# Tuning a minibinder against a peptidylprolyl isomerase

The target is a peptidylprolyl isomerase from FCB group bacteria, possibly a single domain of it. Its binding site is a mostly helical patch of mixed nonpolar and charged side chains.

Target sequence: MRAAHIVVDNEALAEVLLTKAKAGADFSLLARTHSKDPSGSDGGDLGPFKPGDLIPAFEQLVQSLAPGDVGGALKTPRGFHVIKRIY

Starting 72-residue binder: MTREEARRAARRIFERFKRAARRSLDGAEVFFRSLASLGVEISRADAKKIFEKFKNDERKLFEAIFALYDLS

Co-folded model of the target and the binder:
Amino acid sequence: MRAAHIVVDNEALAEVLLTKAKAGADFSLLARTHSKDPSGSDGGDLGPFKPGDLIPAFEQLVQSLAPGDVGGALKTPRGFHVIKRIY
Amino acid sequence: MTREEARRAARRIFERFKRAARRSLDGAEVFFRSLASLGVEISRADAKKIFEKFKNDERKLFEAIFALYDLS
């Protein structure tokens, strides 16, 4: 599997970003602009991962998405995540 | 426009929304109309989803207005 994410501290901002991403906004640009995660400078791309590599709730959400779909917002200890499944 | 200017504008939008919502049975529609009247580009359906998620948390509803305005 492969996914990208945007991580923010603010739940309302996460929901607005989710809304815009689902409506077709450029996910990479949103990540570069808003994400506090180090991956944000690379469009939020986490690269390929296997079951067990990431937090179970994150992986379950990605598995529930079709490739290209956006989901969230997912709360973790690191903040609120807007998530795009790449494959 | 500075983020402080955007926040003040979002506060004015939120106060206007609250006054209008007190006179309506449909707060989600008032929320959408308030955003639209101030030039925030969002579909009716998306605005209503945001309202329904945050309608019982005034601080988060304001933060959503600010985010929508700042990103527009």
């Amino acid at each position: 599997m492969r996914a990208a994410h945007i991580v923010v501290d603010n739940e309302a901002l996460a929901e607005v970003l989710l809304t815009k991403a689902k409506a077709g906004a450029d996910f990479s640009l949103l990540a570069r602009t808003h994400s506090k995660d180090p991956s944000g400078s690379d469009g939020g791309d986490l690269g390929p991962f296997k079951p067990g590599d990431l937090i179970p709730a994150f992986e379950q959400l990605v598995q529930s998405l079709a490739p290209g779909d956006v989901g969230g917002a997912l709360k973790t200890p690191r903040g609120f995540h807007v998530i795009k499944r790449i494959y | 426009m500075t983020r402080e200017e955007a926040r003040r504008a979002a506060r004015r939008i939120f106060e206007r929304f609250k006054r209008a919502a007190r006179r309506s049975l449909d707060g989600a529609e008032v929320f959408f109309r308030s955003l639209a009247s101030l030039g925030v580009e969002i579909s009716r359906a998306d605005a209503k989803k945001i309202f329904e998620k945050f309608k019982n948390d005034e601080r988060k509803l304001f933060e959503a207005i600010f985010a929508l305005y700042d990103l527009s």

All structures and binding effects here are computed predictions, not measurements. Each round applies swaps to the best design so far, called the reference. Residues belong to the binder unless identified as the target's.

## Round 1: F54->R + E63->L + A67->F

Problem: Do these swaps reduce the binder's predicted hold?

Solution: Yes, greatly. In the reference, F54 lies against target E11, A12 and E15, E63 hydrogen-bonds to target N10, and A67 touches target L13 and V16. The variant cannot be placed reliably, and no single swap can be blamed.

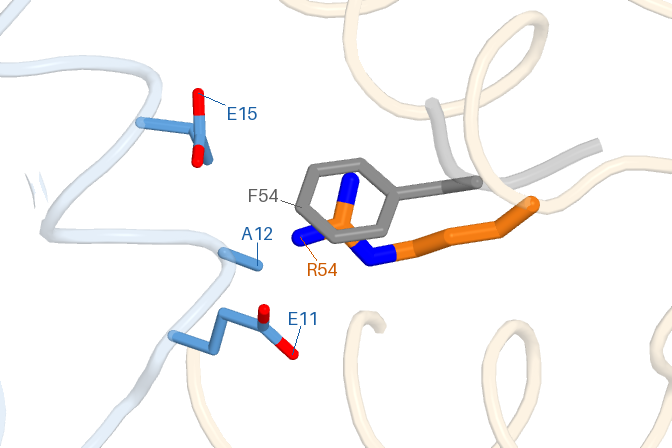
F54->R near target E11, A12 and E15, with the old side chain gray, the new orange and target residues blue. Here and below, any dashes link polar atoms that lie close in one sampled model; the text counts only contacts that most of the models share.

## Round 2: E63->D

Problem: Is the E63->D variant predicted to bind less well than the reference?

Solution: No, better binding is predicted, and this becomes the reference. Both acids hydrogen-bond from helix 4 to target loop residue N10. The shorter aspartate may give up less flexibility to do so.

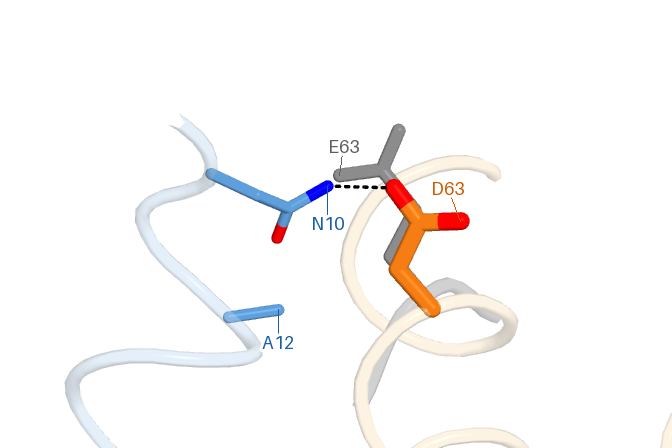
E63->D beside target N10 and A12.

## Round 3: D46->S + K53->E + L71->Q

Problem: True or false: these swaps boost predicted affinity.

Solution: False; predicted affinity plunges. D46 normally meets target T19, K53 forms salt bridges with target E11 and E15, and L71 touches target H34. No dependable complex emerges, though charge repulsion at position 53 could contribute.

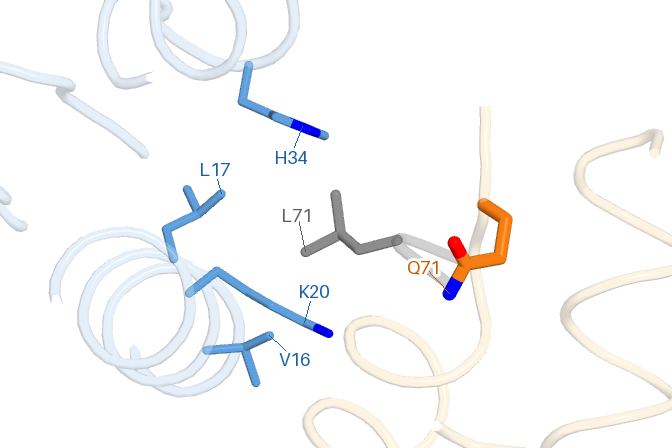
L71->Q, overlaid on the earlier pose, near target V16, L17, K20 and H34.

## Round 4: E41->R + D63->E + L71->M

Problem: Does this variant show enhanced computed affinity?

Solution: No, it is comparable, so the reference stays. Methionine extends position 71's contact from target H34 to target V16, L17 and K20. Meanwhile, loop position 41 loses its backbone hydrogen bond to target K20, and position 63 its bond to target N10. Gains and losses may cancel.

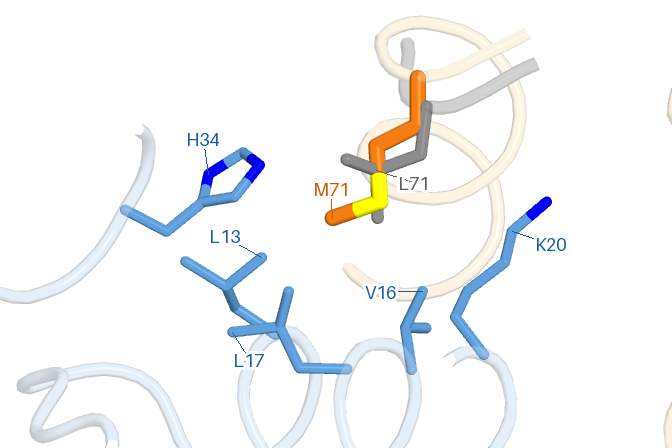
L71->M among target V16, L17, K20 and H34.

## Round 5: L68->F

Problem: Is L68->F predicted to bind more tightly or more loosely?

Solution: Neither, and the swap is dropped. Leucine on helix 4 touches target V16. The larger ring also reaches target T19, and I50 meets target E15, without evident benefit.

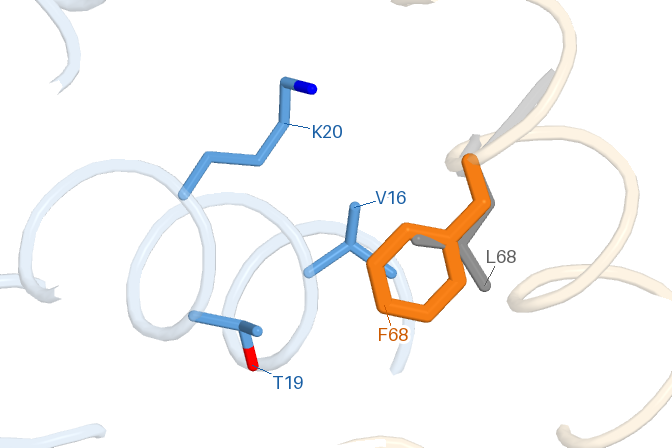
L68->F near target V16, T19 and K20.

## Round 6: K49->R + N56->D + R59->K

Problem: Do these swaps reduce the modelled hold?

Solution: No, it becomes firmer, and all three are kept. Unlike K49, R49 on helix 3 forms a salt bridge with target E15 and a hydrogen bond to target T19, although K53 releases target E11. Positions 56 and 59 make no lasting contact. Arginine's longer reach plausibly helps, but it is not tested alone.

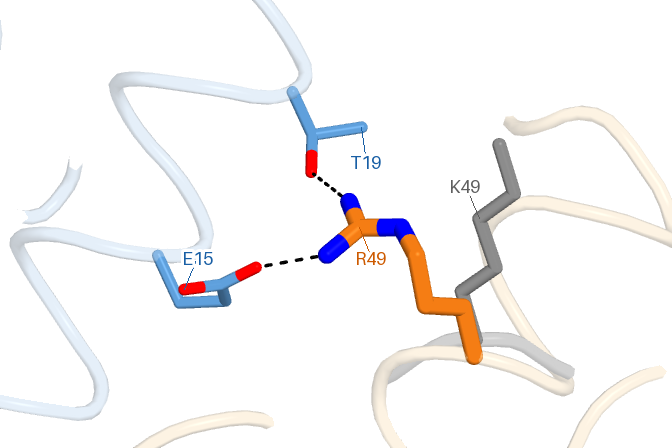
K49->R beside target E15 and T19.

## Round 7: E41->Q

Problem: Would one expect E41->Q to bind less well?

Solution: No, comparable binding is expected, and E41 stays. Both side chains only graze target K20, so this loop charge seems to matter little.

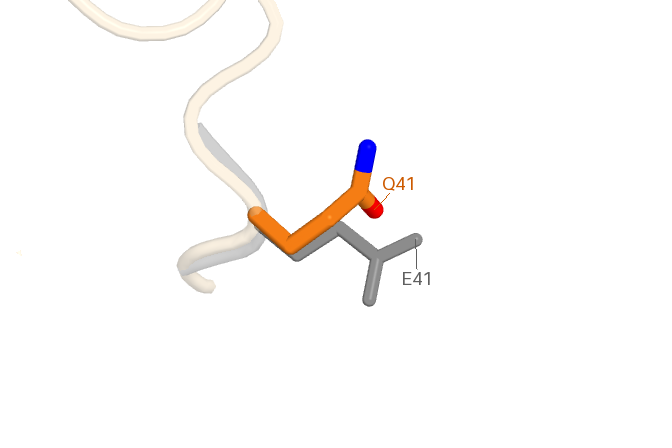
E41->Q, with no target residue close enough to draw.

## Round 8: K53->L + L68->M + L71->K

Problem: True or false: these swaps raise computed affinity.

Solution: False; computed affinity falls sharply. L53 still touches target E15 but cannot form lysine's salt bridge, while M68 preserves contact with target V16. K71 loses leucine's packing against target K20 and H34, perhaps repelled by that lysine. Either loss could matter.

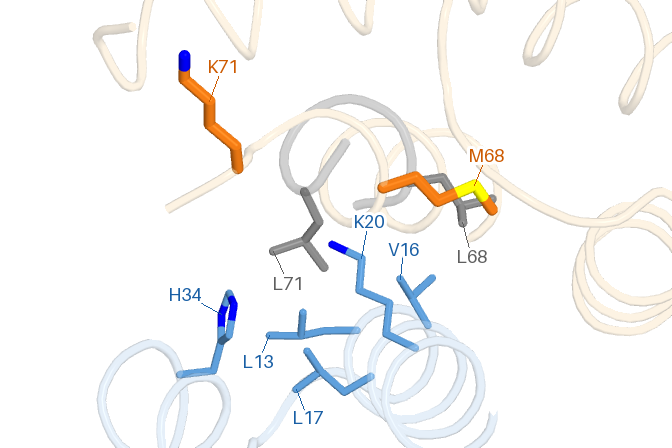
L71->K and L68->M near target V16, L17, K20 and H34.

## Round 9: D46->R

Problem: Is D46->R a tighter or looser binder in prediction?

Solution: Far looser. D46 on helix 3 rests against target T19, whereas the variant finds no reliable placement. A long, positive side chain may fit poorly here, though size and charge cannot be separated.

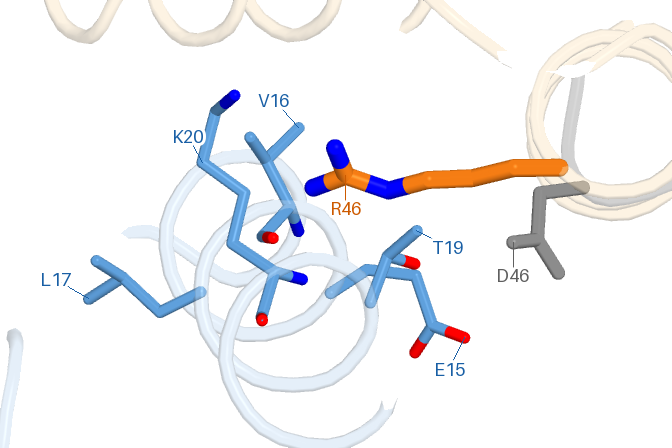
D46->R, overlaid on the earlier pose, near target E15, T19 and K20.

## Round 10: D63->N

Problem: Does D63->N weaken the predicted hold?

Solution: Yes, it is reduced. Asparagine only brushes target N10 and A12, losing aspartate's hydrogen bond. Since their sizes are similar, the carboxylate is probably the better acceptor here.

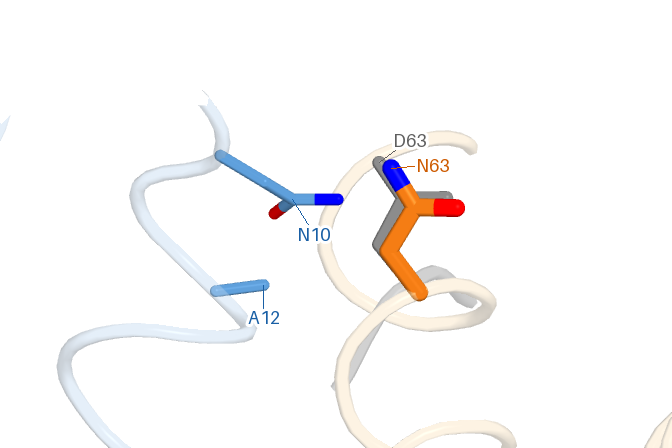
D63->N beside target N10 and A12.

## Round 11: T2->S + A6->K + L68->F

Problem: Is this variant expected to bind less well than the reference?

Solution: No, better binding is expected, and all three swaps carry forward. F68 again adds target T19 to its contact with target V16, and K53 regains its salt bridge with target E11. Positions 2 and 6 have no stable target contact. L68->F alone was neutral on an earlier reference, so the credit remains unclear.

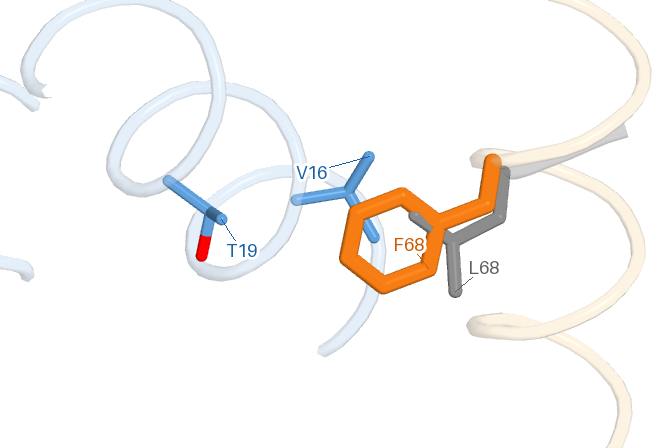
L68->F beside target V16 and T19.

## Round 12: F54->H

Problem: True or false: F54->H boosts modelled affinity.

Solution: False; modelled affinity drops steeply, leaving no trustworthy complex. F54 on helix 3 covers target E11, A12 and E15. Smaller, more polar histidine probably suits the alanine and the glutamates' carbon stems poorly.

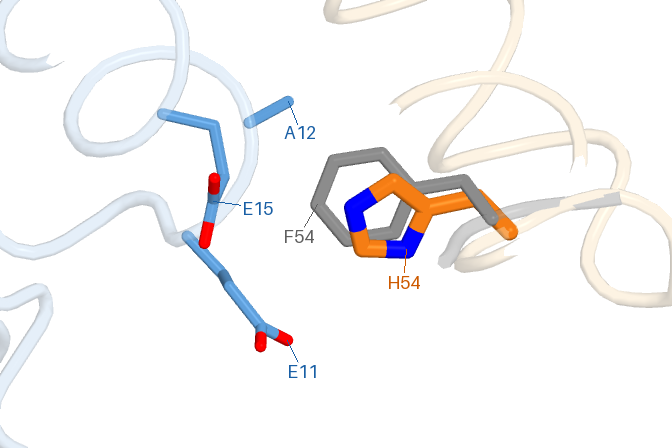
F54->H near target E11, A12 and E15.

## Round 13: L71->Y

Problem: Does L71->Y enhance predicted affinity?

Solution: No, it is diminished. Leucine sits against target K20 and H34; tyrosine touches target V16, L17 and K20 and hydrogen-bonds to that histidine. D46 also pairs with target K22, but R49 approaches that same positive charge and loses its bond to target T19. K53 and F54 lose some packing too, suggesting that the bulky ring shifts the interface.

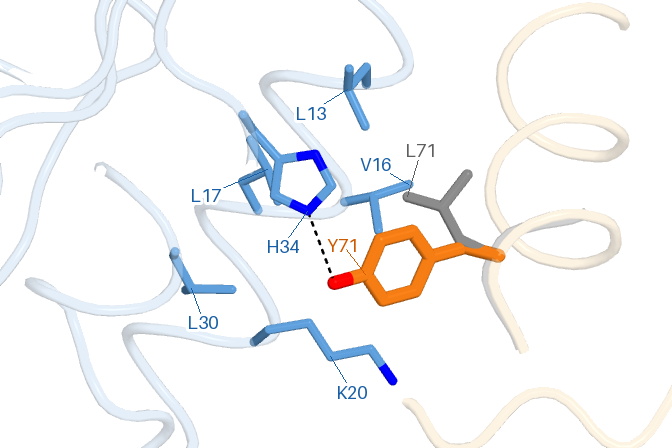
L71->Y, with the old binder overlaid on the new pose, near target V16, L17, K20 and H34.

## Round 14: I65->M

Problem: Is I65->M computed to bind more tightly or more loosely?

Solution: More tightly, and M65 joins the reference. Neither side chain at this helix 4 position steadily touches the target, so contacts do not explain the gain.

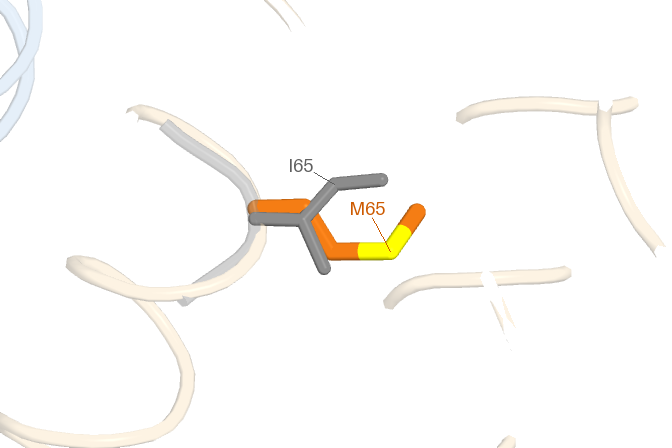
I65->M, with no target residue within drawing range.

## Round 15: F54->K + K60->M + L71->T

Problem: Do these swaps reduce the expected hold?

Solution: Yes, severely, and the binder's placement becomes uncertain. They remove the ring covering target E11, A12 and E15, the lysine paired with target E11, and the leucine against target K20 and H34. Their separate costs are unknown.

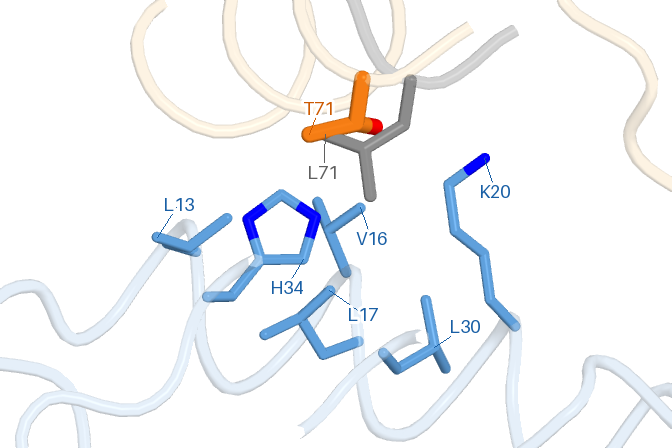
L71->T near target L17, K20 and H34.

## Round 16: F32->H

Problem: Is the F32->H variant predicted to bind the target less well?

Solution: No, similar binding is predicted, and F32 stays. Neither ring on helix 2 makes a lasting target contact, which may explain the tolerance.

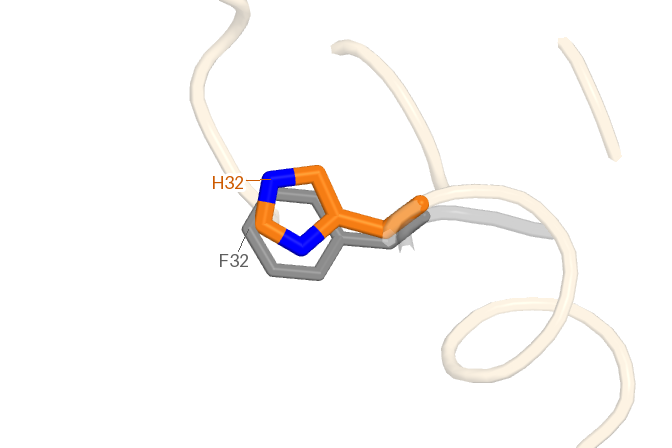
F32->H, with no target residue near enough to show.

## Round 17: L71->A

Problem: True or false: L71->A increases predicted affinity.

Solution: False; predicted affinity is far lower. Alanine keeps contact with target K20 but loses target H34, and K53 loses its salt bridge with target E15. A methyl group seems too small to fill this spot.

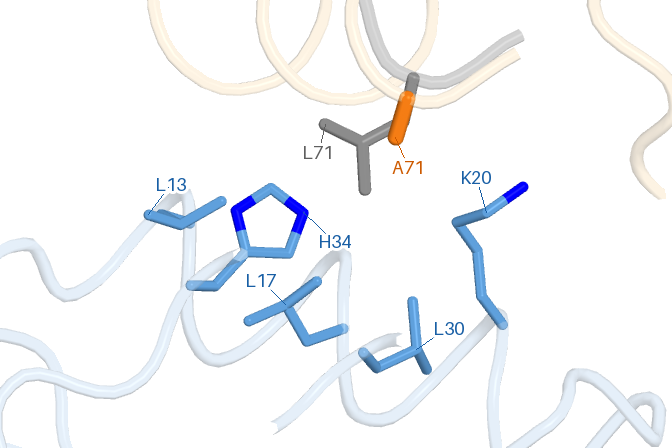
L71->A near target L17, K20 and H34.

## Round 18: E4->A

Problem: Does E4->A enhance modelled affinity?

Solution: No, it is comparable, and the reference stands. This helix 1 position has no persistent target contact before or after.

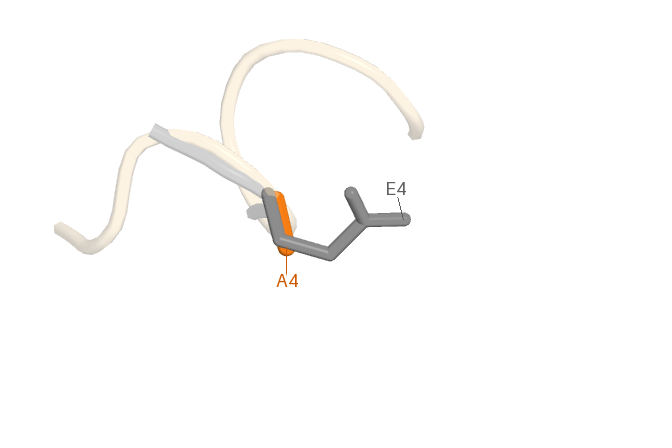
E4->A, with no target residue close enough to appear.

## Round 19: A67->F

Problem: Is A67->F predicted to be a tighter or looser binder?

Solution: Tighter, and the swap is kept. Alanine on helix 4 touches only target V16, while phenylalanine spreads across target N10, A12, L13 and V16, probably burying more nonpolar surface. This suggests that round 1 suffered from its other swaps, although the background differs.

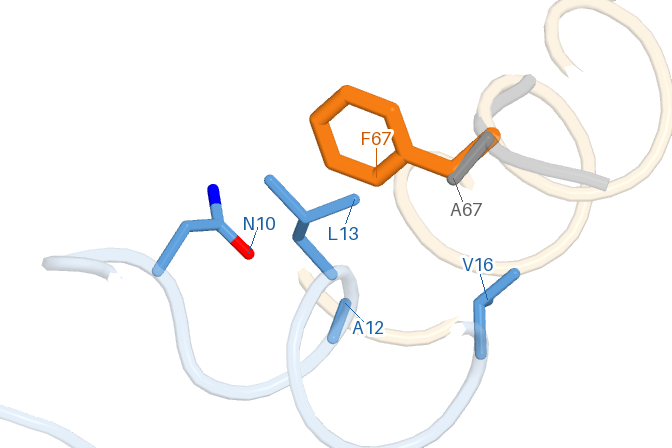
A67->F among target N10, A12, L13 and V16.

## What this target wants from a binder

The best design comes from round 19 and is predicted to bind far better than the start. It carries T2->S + A6->K + K49->R + N56->D + R59->K + E63->D + I65->M + A67->F + L68->F.

Final sequence: MSREEKRRAARRIFERFKRAARRSLDGAEVFFRSLASLGVEISRADAKRIFEKFKDDEKKLFDAMFFFYDLS

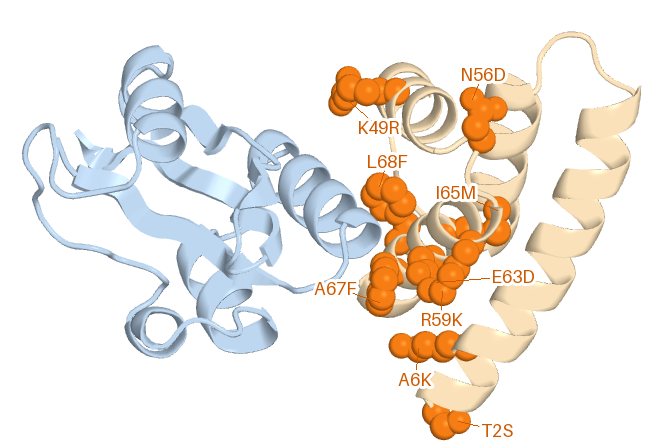
The final complex, with the target pale blue, the binder pale orange and changed side chains as orange spheres.

The predictions favor nonpolar packing from helices 3 and 4. F54 covers target E11, A12 and E15, with I50 alongside, and F67 covers target L13 and V16. F68 reaches target V16 and T19, though its own benefit is unproven. Against target K20 and H34, position 71 suits a medium nonpolar side chain: leucine, or possibly methionine.

Around this core, they favor short acids, with D63 at target N10 and D46 at target T19, and retain positive K53 and K60 facing the target's glutamates. R49 arrives with a predicted gain, but its contacts do not persist in the final model.

The predictions disfavor histidine at 54, arginine at 46, asparagine at 63, and alanine or tyrosine at 71. Removing the positive charge at 53 or 60 also looks risky, though that evidence comes only from combined swaps.